# Mutating a nanobody against an iron-sulfur cluster biosynthesis family protein

Target, an iron-sulfur cluster biosynthesis family protein from Bacillaceae: MNIQITKSAFSELSNRSNTFLDNYLSLKYDIDGCGCVVSGVIHLVEVELTEIEESLVLAKSNLPNVKVVYERQYEWVYDDDMLIDYESKVNSFILKSSNQIFNPRMKFIQEG

Starting nanobody (VHH), numbered sequentially along the chain: EVQLVESGGGLVQAGGSLRLSCVASGITISDDIMAWYRQPPGNERDWVATIYRSRINYADSVKGRFTVSRDNAKNTLYLQMNSLEPEDTATYYCWDFDYDIWGQGTLVTVSS

Co-folded model of the target and the binder:
């Protein structure tokens, strides 16, 4: 997976978190609300990791200082080329590709 | 004309220090995401460090030896390189993410 992070997304992450560049950003596919694997919701979660576990895959980022991981078991959810953007009008992150919008209102969650 | 111009490269002995400059013209870099990259002979460009506002991140290979700073009044980005090793031999480039422009590079050679 290649992931592009826009200037607006980077700036908003910087405003919300003093630590996200020291940590990992995880794309987490949450299915708990419906129990249906194809109906999951994706969150952006800041996580502290000392190493990348086998259940996680490191994405190639256009900003090498922004480390992004995703769950190996849910790789089928994503496209090969992904984009994280931020829309200030709705105060939300956007996860998309050239083909589809994965989450137009993606939450950023900081796990302490 | 918009350009970035690196300078300050040269030949230095192992354990020595150099300070590189990247002067921007035609744009103001004070609020841009800026980075240093390096290209060792015969290899691909490697990320060295990124700066955005007061936030600076370094590649593990240079952390503790290299320091990035920015002088907004001079529209200039700096890379202070200390404790240089032969493996630091490369052409060093500055990059402006916001405009997606590169400098021409400055060669640093570290002799053993």
């Amino acid at each position: 997976m290649n992931i592009q992070i826009t200037k607006s997304a980077f700036s908003e992450l910087s405003n919300r978190s003093n630590t996200f560049l020291d940590n990992y950003l995880s794309l987490k596919y949450d299915i708990d609300g419906c129990g249906c694997v194809v109906s999951g919701v994706i969150h952006l979660v800041e996580v502290e990791l000392t190493e990348i576990e086998e259940s996680l895959v490191l994405a190639k980022s256009n900003l090498p200082n922004v480390k992004v991981v995703y769950e190996r078991q849910y790789e089928w959810v994503y496209d090969d080329d992904m984009l994280i953007d931020y829309e200030s009008k709705v105060n939300s992150f956007i996860l998309k590709s050239s083909n589809q919008i994965f989450n137009p209102r993606m939450k950023f969650i900081q796990e302490g | 004309e918009v350009q970035l111009v690196e300078s300050g490269g040269g030949l230095v002995q192992a354990g020595g220090s150099l300070r590189l400059s990247c002067v921007a013209s035609g744009i103001t870099i004070s609020d841009d995401i800026m980075a240093w990259y390096r290209q060792p002979p015969g290899n691909e460009r490697d990320w060295v460090a990124t700066i955005y506002r007061s936030r600076i991140n370094y590649a593990d290979s240079v952390k503790g030896r290299f320091t990035v700073s920015r002088d907004n009044a001079k529209n200039t980005l700096y890379l202070q390189m200390n404790s240089l090793e032969p493996e630091d031999t490369a052409t060093y480039y500055c990059w402006d993410f916001d405009y997606d422009i590169w400098g021409q590079g400055t060669l640093v050679t570290v002799s053993s």

All structures and binding effects here are a computational model's estimates, and none was measured.

## 1. F97D

Predicted binding under the CDR3 mutation F97D was severely impaired. The binder's F97 had rested against target K7 and L63, and with aspartate the model found no reliable placement for the nanobody. A small, charged group probably could not replace a ring covering leucine and the aliphatic stem of lysine. The starting design remained the baseline.

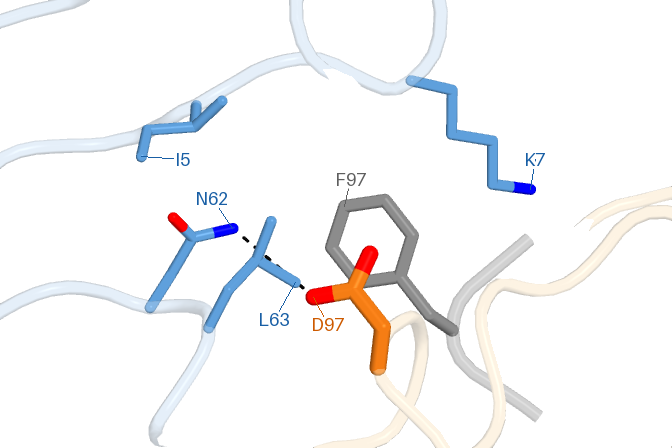
F97D near target K7, N62 and L63, with the old side chain in gray, the new one in orange and target residues in blue. Each close-up shows one of several predicted models, with close polar atoms joined by dashes; only those that persist from model to model count as bonds in the text.

## 2. N57Q

In the model, the CDR2 mutation N57Q made the nanobody bind better. Glutamine kept asparagine's contacts with target L21 and N65 and added a hydrogen bond to N65, a plausible source of the gain. Elsewhere, binder R55 reached target L21, while binder Y52 lost its packing against target S11 but kept its hydrogen bond. This candidate became the baseline.

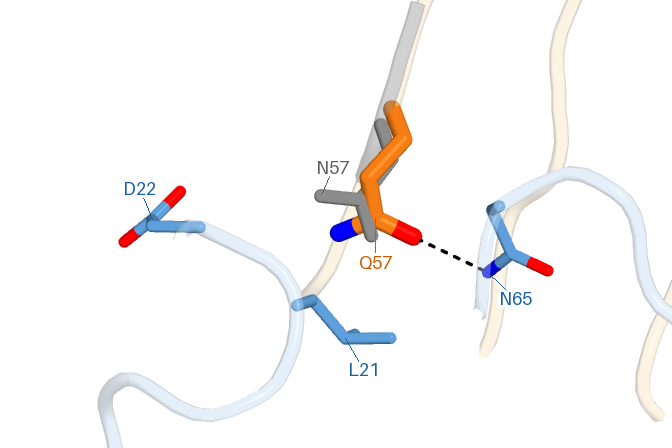
N57Q beside target L21, D22 and N65.

## 3. Y52F

With Y52F in CDR2, the nanobody was expected to bind more loosely. The ring still lay against the target helix at K7 and F10, and now S11, but without a hydroxyl it could not hydrogen-bond to S11. Binder Q57 also lost its bond to target N65, and binder I33 and R55 lost touch with target L63 and L21, respectively. The hydroxyl may have helped seat the whole interface, and Y52 stayed.

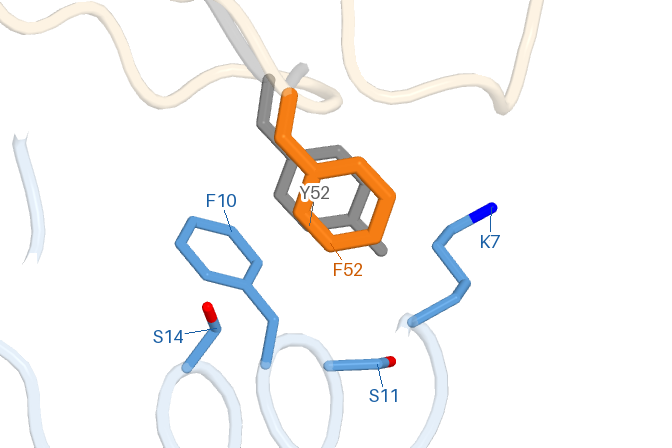
Y52F beside target K7, F10, S11 and S14.

## 4. Q57R

Q57R pushed predicted binding sharply downward. Glutamine had touched target L21 and hydrogen-bonded to target N65, whereas the arginine candidate had no dependable bound arrangement. Arginine is longer, positively charged and unable to accept a hydrogen bond with its side chain, any of which could have suited this spot poorly. The baseline kept Q57.

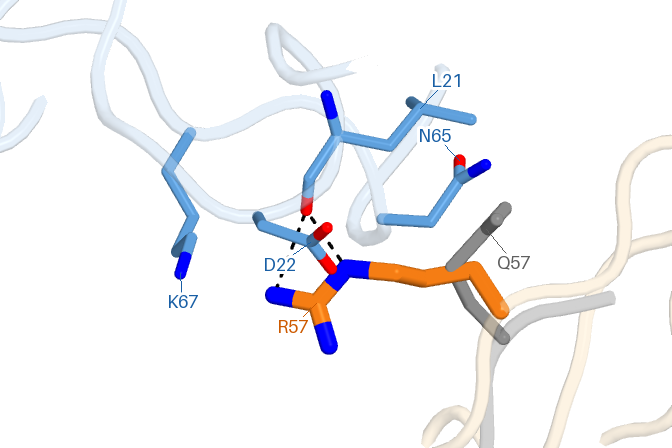
Q57R near target L21, D22, N65 and K67.

## 5. Y52R

The calculations indicated that Y52R strongly disfavored complex formation. Tyrosine had covered target K7 and F10 and hydrogen-bonded to S11, but the model could not position the arginine candidate with any certainty. Losing the ring and bringing a positive charge near target K7 were both likely costs. The mutation was dropped.

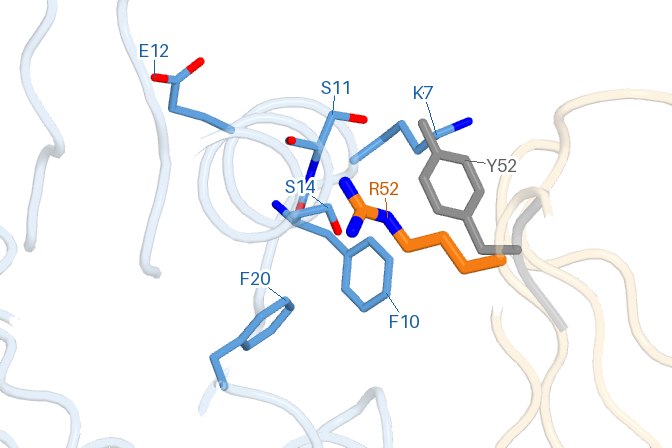
Y52R laid onto the baseline's pose, near target K7, F10, S11 and S14.

## 6. I56T

Predicted binding under the CDR2 mutation I56T was essentially preserved. Neither isoleucine nor threonine made lasting contact with the target, which probably explained why a more polar side chain mattered so little. The baseline retained I56.

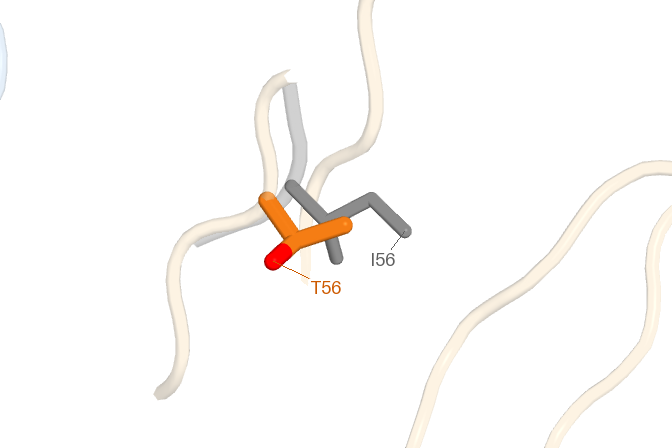
I56T, with no target residue close enough to be drawn.

## 7. F97Q

According to the model, F97Q made the nanobody bind far worse. In this baseline the ring lay against target T6, K7 and L63, and glutamine left no trustworthy complex. Since a neutral amide fared badly too, the earlier result with aspartate was probably about more than charge, and the missing hydrophobic ring was the common factor. F97 stayed.

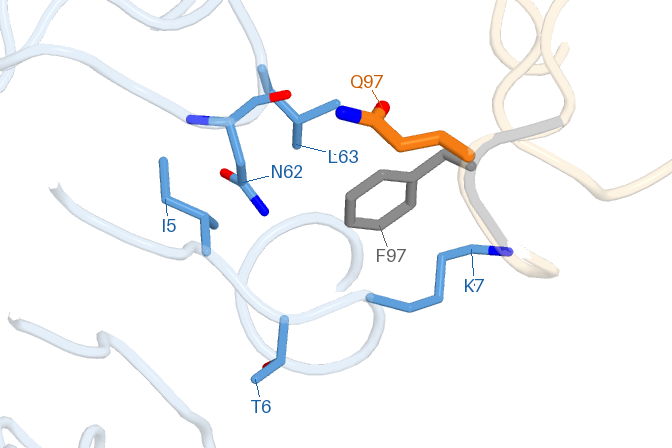
F97Q laid onto the baseline's pose, near target T6, K7, N62 and L63.

## 8. T50M, S54T and R55L

Once the CDR2 mutations T50M, S54T and R55L were combined, the nanobody was predicted to bind more tightly. Binder position 50 exchanged threonine's contact with target N65 for methionine's with target F10. Binder R55 had hydrogen-bonded to target N18 and the backbone of S14 and S17, and had touched S14 and L21. Leucine gave up those bonds and nestled against target F10 and L21. Position 54 made no persistent contact before or after.

Elsewhere, binder Y37 met target P64 and binder Y52 regained its packing against target S11, while binder I33 lost target L63. Burying target F10 under nonpolar side chains may have been worth more than arginine's hydrogen bonds, which compete with water, but no single mutation could be credited. All three entered the baseline.

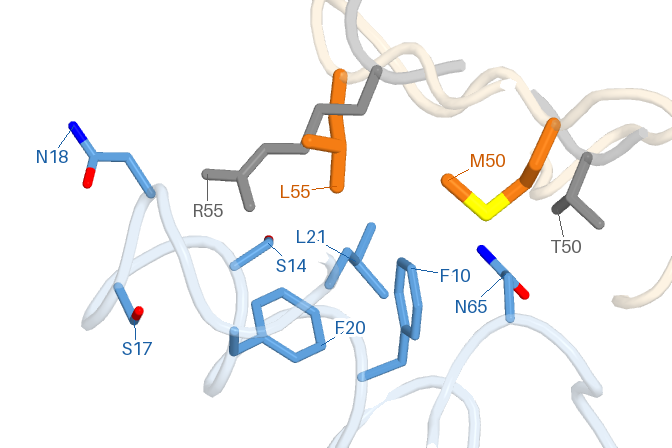
R55L and T50M near target F10, S14, S17, N18, F20, L21 and N65.

## 9. Y52L

Y52L drove computed binding steeply downward. Tyrosine had spanned target K7, F10 and S11 and hydrogen-bonded to S11, and with leucine the model settled on no convincing complex. Hydrophobicity alone seemed insufficient here, since leucine offers neither a flat aromatic face nor a hydroxyl. The baseline kept Y52.

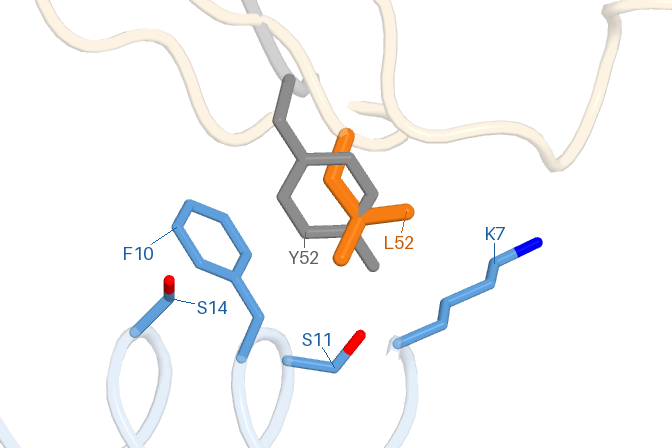
Y52L near target K7, F10, S11 and S14.

## 10. L55S

The calculations showed L55S weighing heavily against complex formation. Leucine had leaned on target F10 and L21, while serine only grazed L21. A new contact between binder M50 and target N65 did not compensate. Serine was probably too small and polar to cover this hydrophobic patch, so L55 appeared important to the baseline, where it remained.

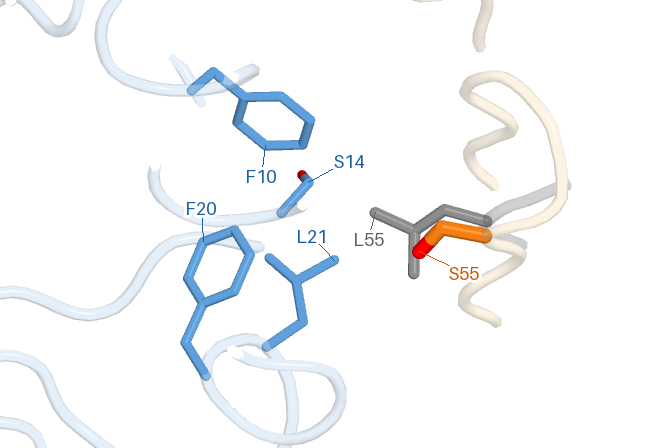
L55S beside target F10, S14, F20 and L21.

## 11. F97N

Binding under F97N was predicted to be impaired. Where phenylalanine had sat against target T6, K7 and L63, asparagine merely brushed K7, N62 and L63. This again suggested that a small polar group left the site underfilled, although the contacts did not explain why it cost less than aspartate or glutamine had in earlier baselines. It was not carried forward.

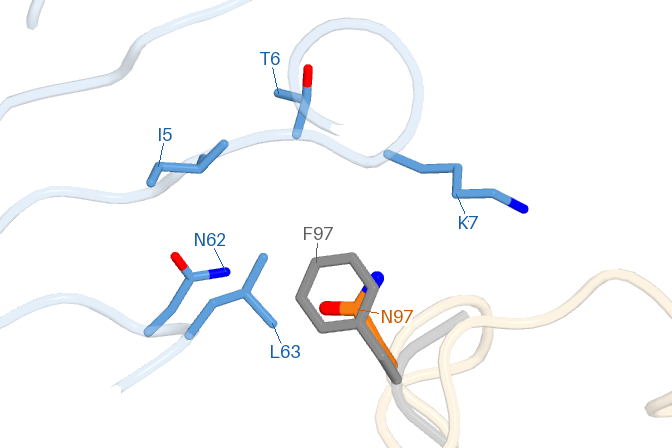
F97N beside target T6, K7, N62 and L63.

## 12. F97L

In the prediction, F97L made the nanobody a weaker binder. Leucine preserved the contacts with target K7 and L63 but not T6. Binder Y37, in the framework, traded its contact with target P64 for a hydrogen bond to the backbone of target N62. Even a hydrophobic replacement fell short, perhaps because it lacked the ring's breadth. F97 was retained.

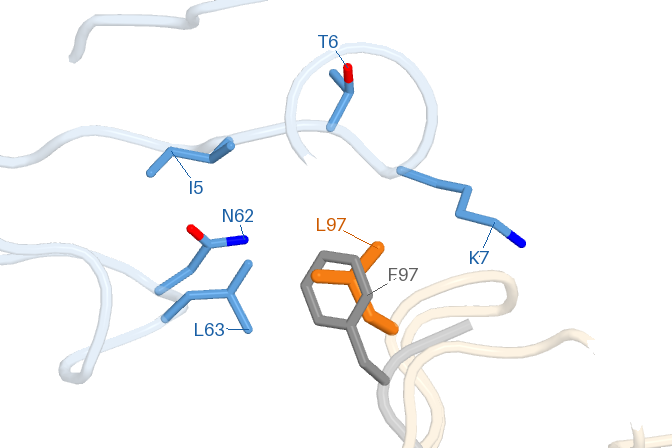
F97L beside target T6, K7, N62 and L63.

## 13. Q57D

With Q57D in place, the nanobody was expected to hold the target more tightly. Aspartate kept the contact with target L21 and the hydrogen bond to target N65, though it lost a bond that glutamine made to the L21 backbone in this baseline. Binder L55 now also reached target F20.

A carboxylate is a strong hydrogen-bond acceptor, and the shorter side chain may have let CDR2 settle closer to the hydrophobic patch. Length alone seemed an unlikely explanation, since the similarly short starting asparagine had lacked the N65 bond. This candidate became the baseline.

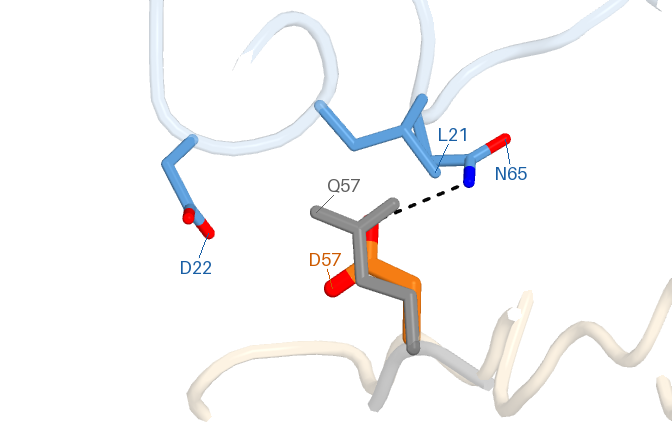
Q57D beside target L21, D22 and N65.

## 14. D98E

The CDR3 mutation D98E moved predicted binding downward. Both acids lay against target K7 and formed a salt bridge with it, and binder D31 gained its own salt bridge to that lysine. The contacts therefore did not explain the decline, although glutamate's extra flexibility may have carried a cost. The baseline kept D98.

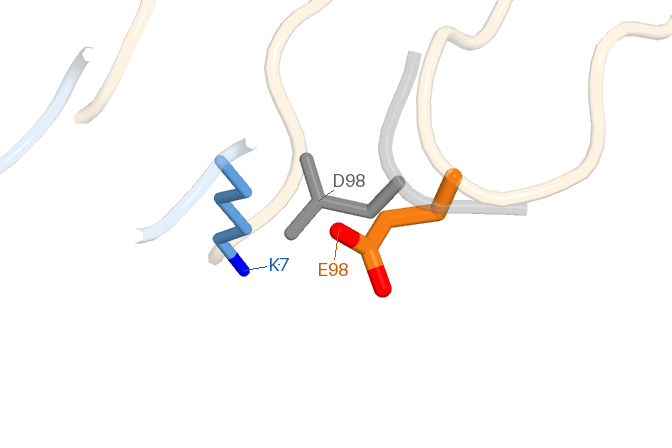
D98E beside target K7.

## 15. F97Y

The calculations indicated that F97Y disfavored complex formation. Tyrosine stayed against target K7 and L63, lost T6, and added hydrogen bonds to target N62 and the backbone of I5. Those bonds may not have repaid the cost of stripping water from the hydroxyl or shifting the ring to accommodate it. F97 remained.

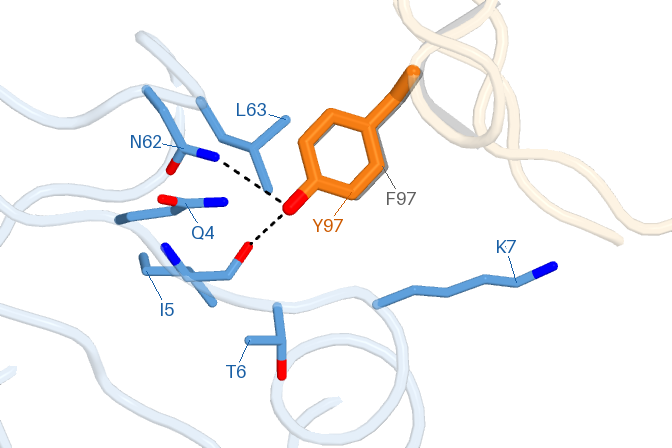
F97Y beside target I5, T6, K7, N62 and L63.

## 16. Y52D

Modelled binding under Y52D was greatly impaired. Tyrosine's contacts with target K7, F10 and S11, including the hydrogen bond, dwindled to a glancing touch on F10. Binder I33 also lost target K7, and binder L55 lost target F20. As with the other replacements at this position, the effect suggested a need for both ring and hydroxyl. The mutation was discarded.

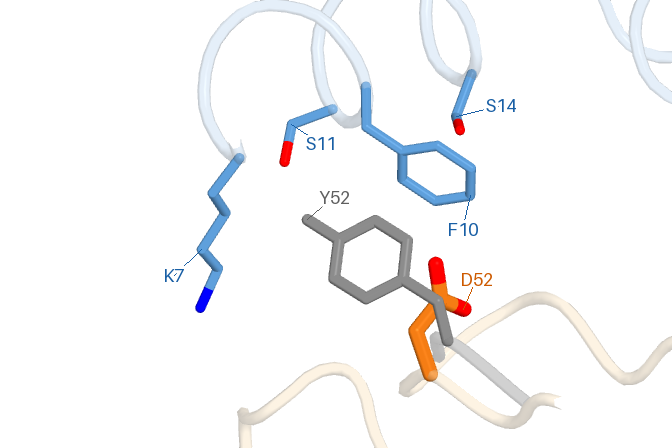
Y52D beside target K7, F10, S11 and S14.

## 17. D31N

The CDR1 mutation D31N made no appreciable difference to predicted binding. Either residue hydrogen-bonded to target K7 through its own backbone, which probably made the side chain's charge dispensable. The baseline retained D31.

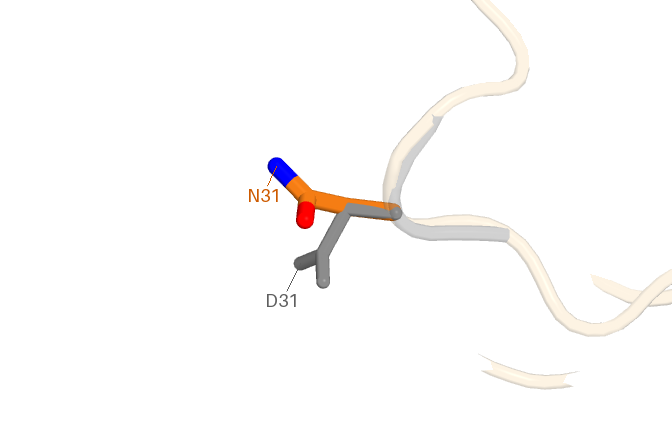
D31N, shown without any target residues.

## 18. D32N, I33F and D57S

Once D32N and I33F in CDR1 were combined with D57S in CDR2, the nanobody was predicted to bind much more loosely. Binder position 32 lost its faint contact with target K7. At position 33, phenylalanine kept target F10 but exchanged K7 for L63. At position 57, serine lost target L21 and the hydrogen bond to N65, which it only skimmed.

Binder D31 and Y52 also lost their hold on target K7, as did binder Y37 on target P64. The bulkier F33 may have displaced its neighbors while S57 weakened a polar anchor, but their effects could not be separated. None of the three was kept.

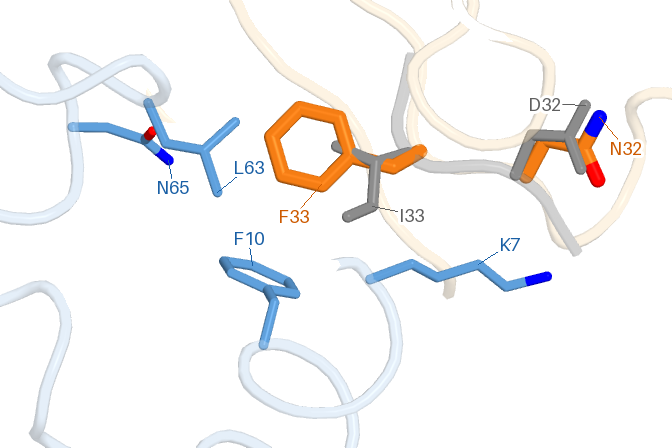
I33F and D32N near target K7, F10, L63 and N65.

## The final design

The best design was candidate 13, carrying T50M, S54T, R55L and N57D relative to the start. It was predicted to bind far better than the starting nanobody, and its interface was modelled with confidence.

Final sequence: EVQLVESGGGLVQAGGSLRLSCVASGITISDDIMAWYRQPPGNERDWVAMIYRTLIDYADSVKGRFTVSRDNAKNTLYLQMNSLEPEDTATYYCWDFDYDIWGQGTLVTVSS

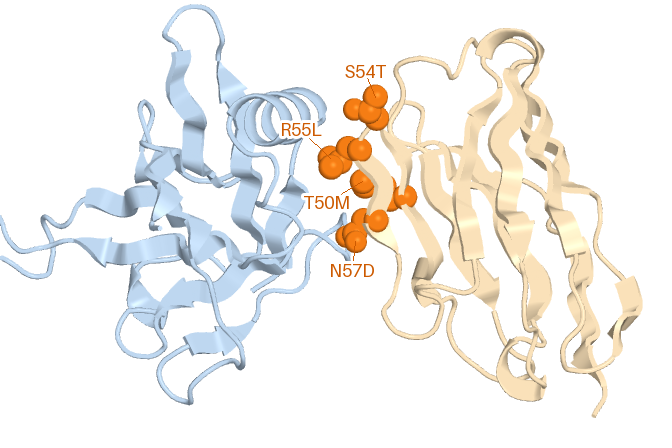
The whole final complex, with the target in pale blue, the binder in pale orange and the side chains that differ from the start as orange spheres.

## What the predictions favored against this target

On the target helix, the predictions favored tyrosine at binder position 52, covering K7, F10 and S11 and hydrogen-bonding to S11. Target K7 was also held by binder I33, the D31 backbone and a salt bridge from D98, where aspartate did better than glutamate.

The hydrophobic patch of target F10, F20 and L21 suited nonpolar side chains, with binder L55 across it and M50 against F10, though methionine was never tested alone. Beside it, binder position 57 did best with a side chain that hydrogen-bonded to target N65, and aspartate was preferred to glutamine.

Against target T6, K7 and L63, phenylalanine at binder position 97 outperformed every replacement tried. Binder W95, Y37 and W47 completed the cover of the target's L63–N65 loop but were never varied.

The predictions argued against replacing either aromatic anchor at binder positions 52 and 97, against serine at 55 and arginine at 57, and against combining D32N, I33F and D57S. The conservative changes at binder positions 31 and 56 were tolerated without benefit. Extra hydrogen bonds or salt bridges did not by themselves improve predicted binding, so the favored approach was to keep the target's nonpolar surface covered while preserving the polar links to K7, S11 and N65.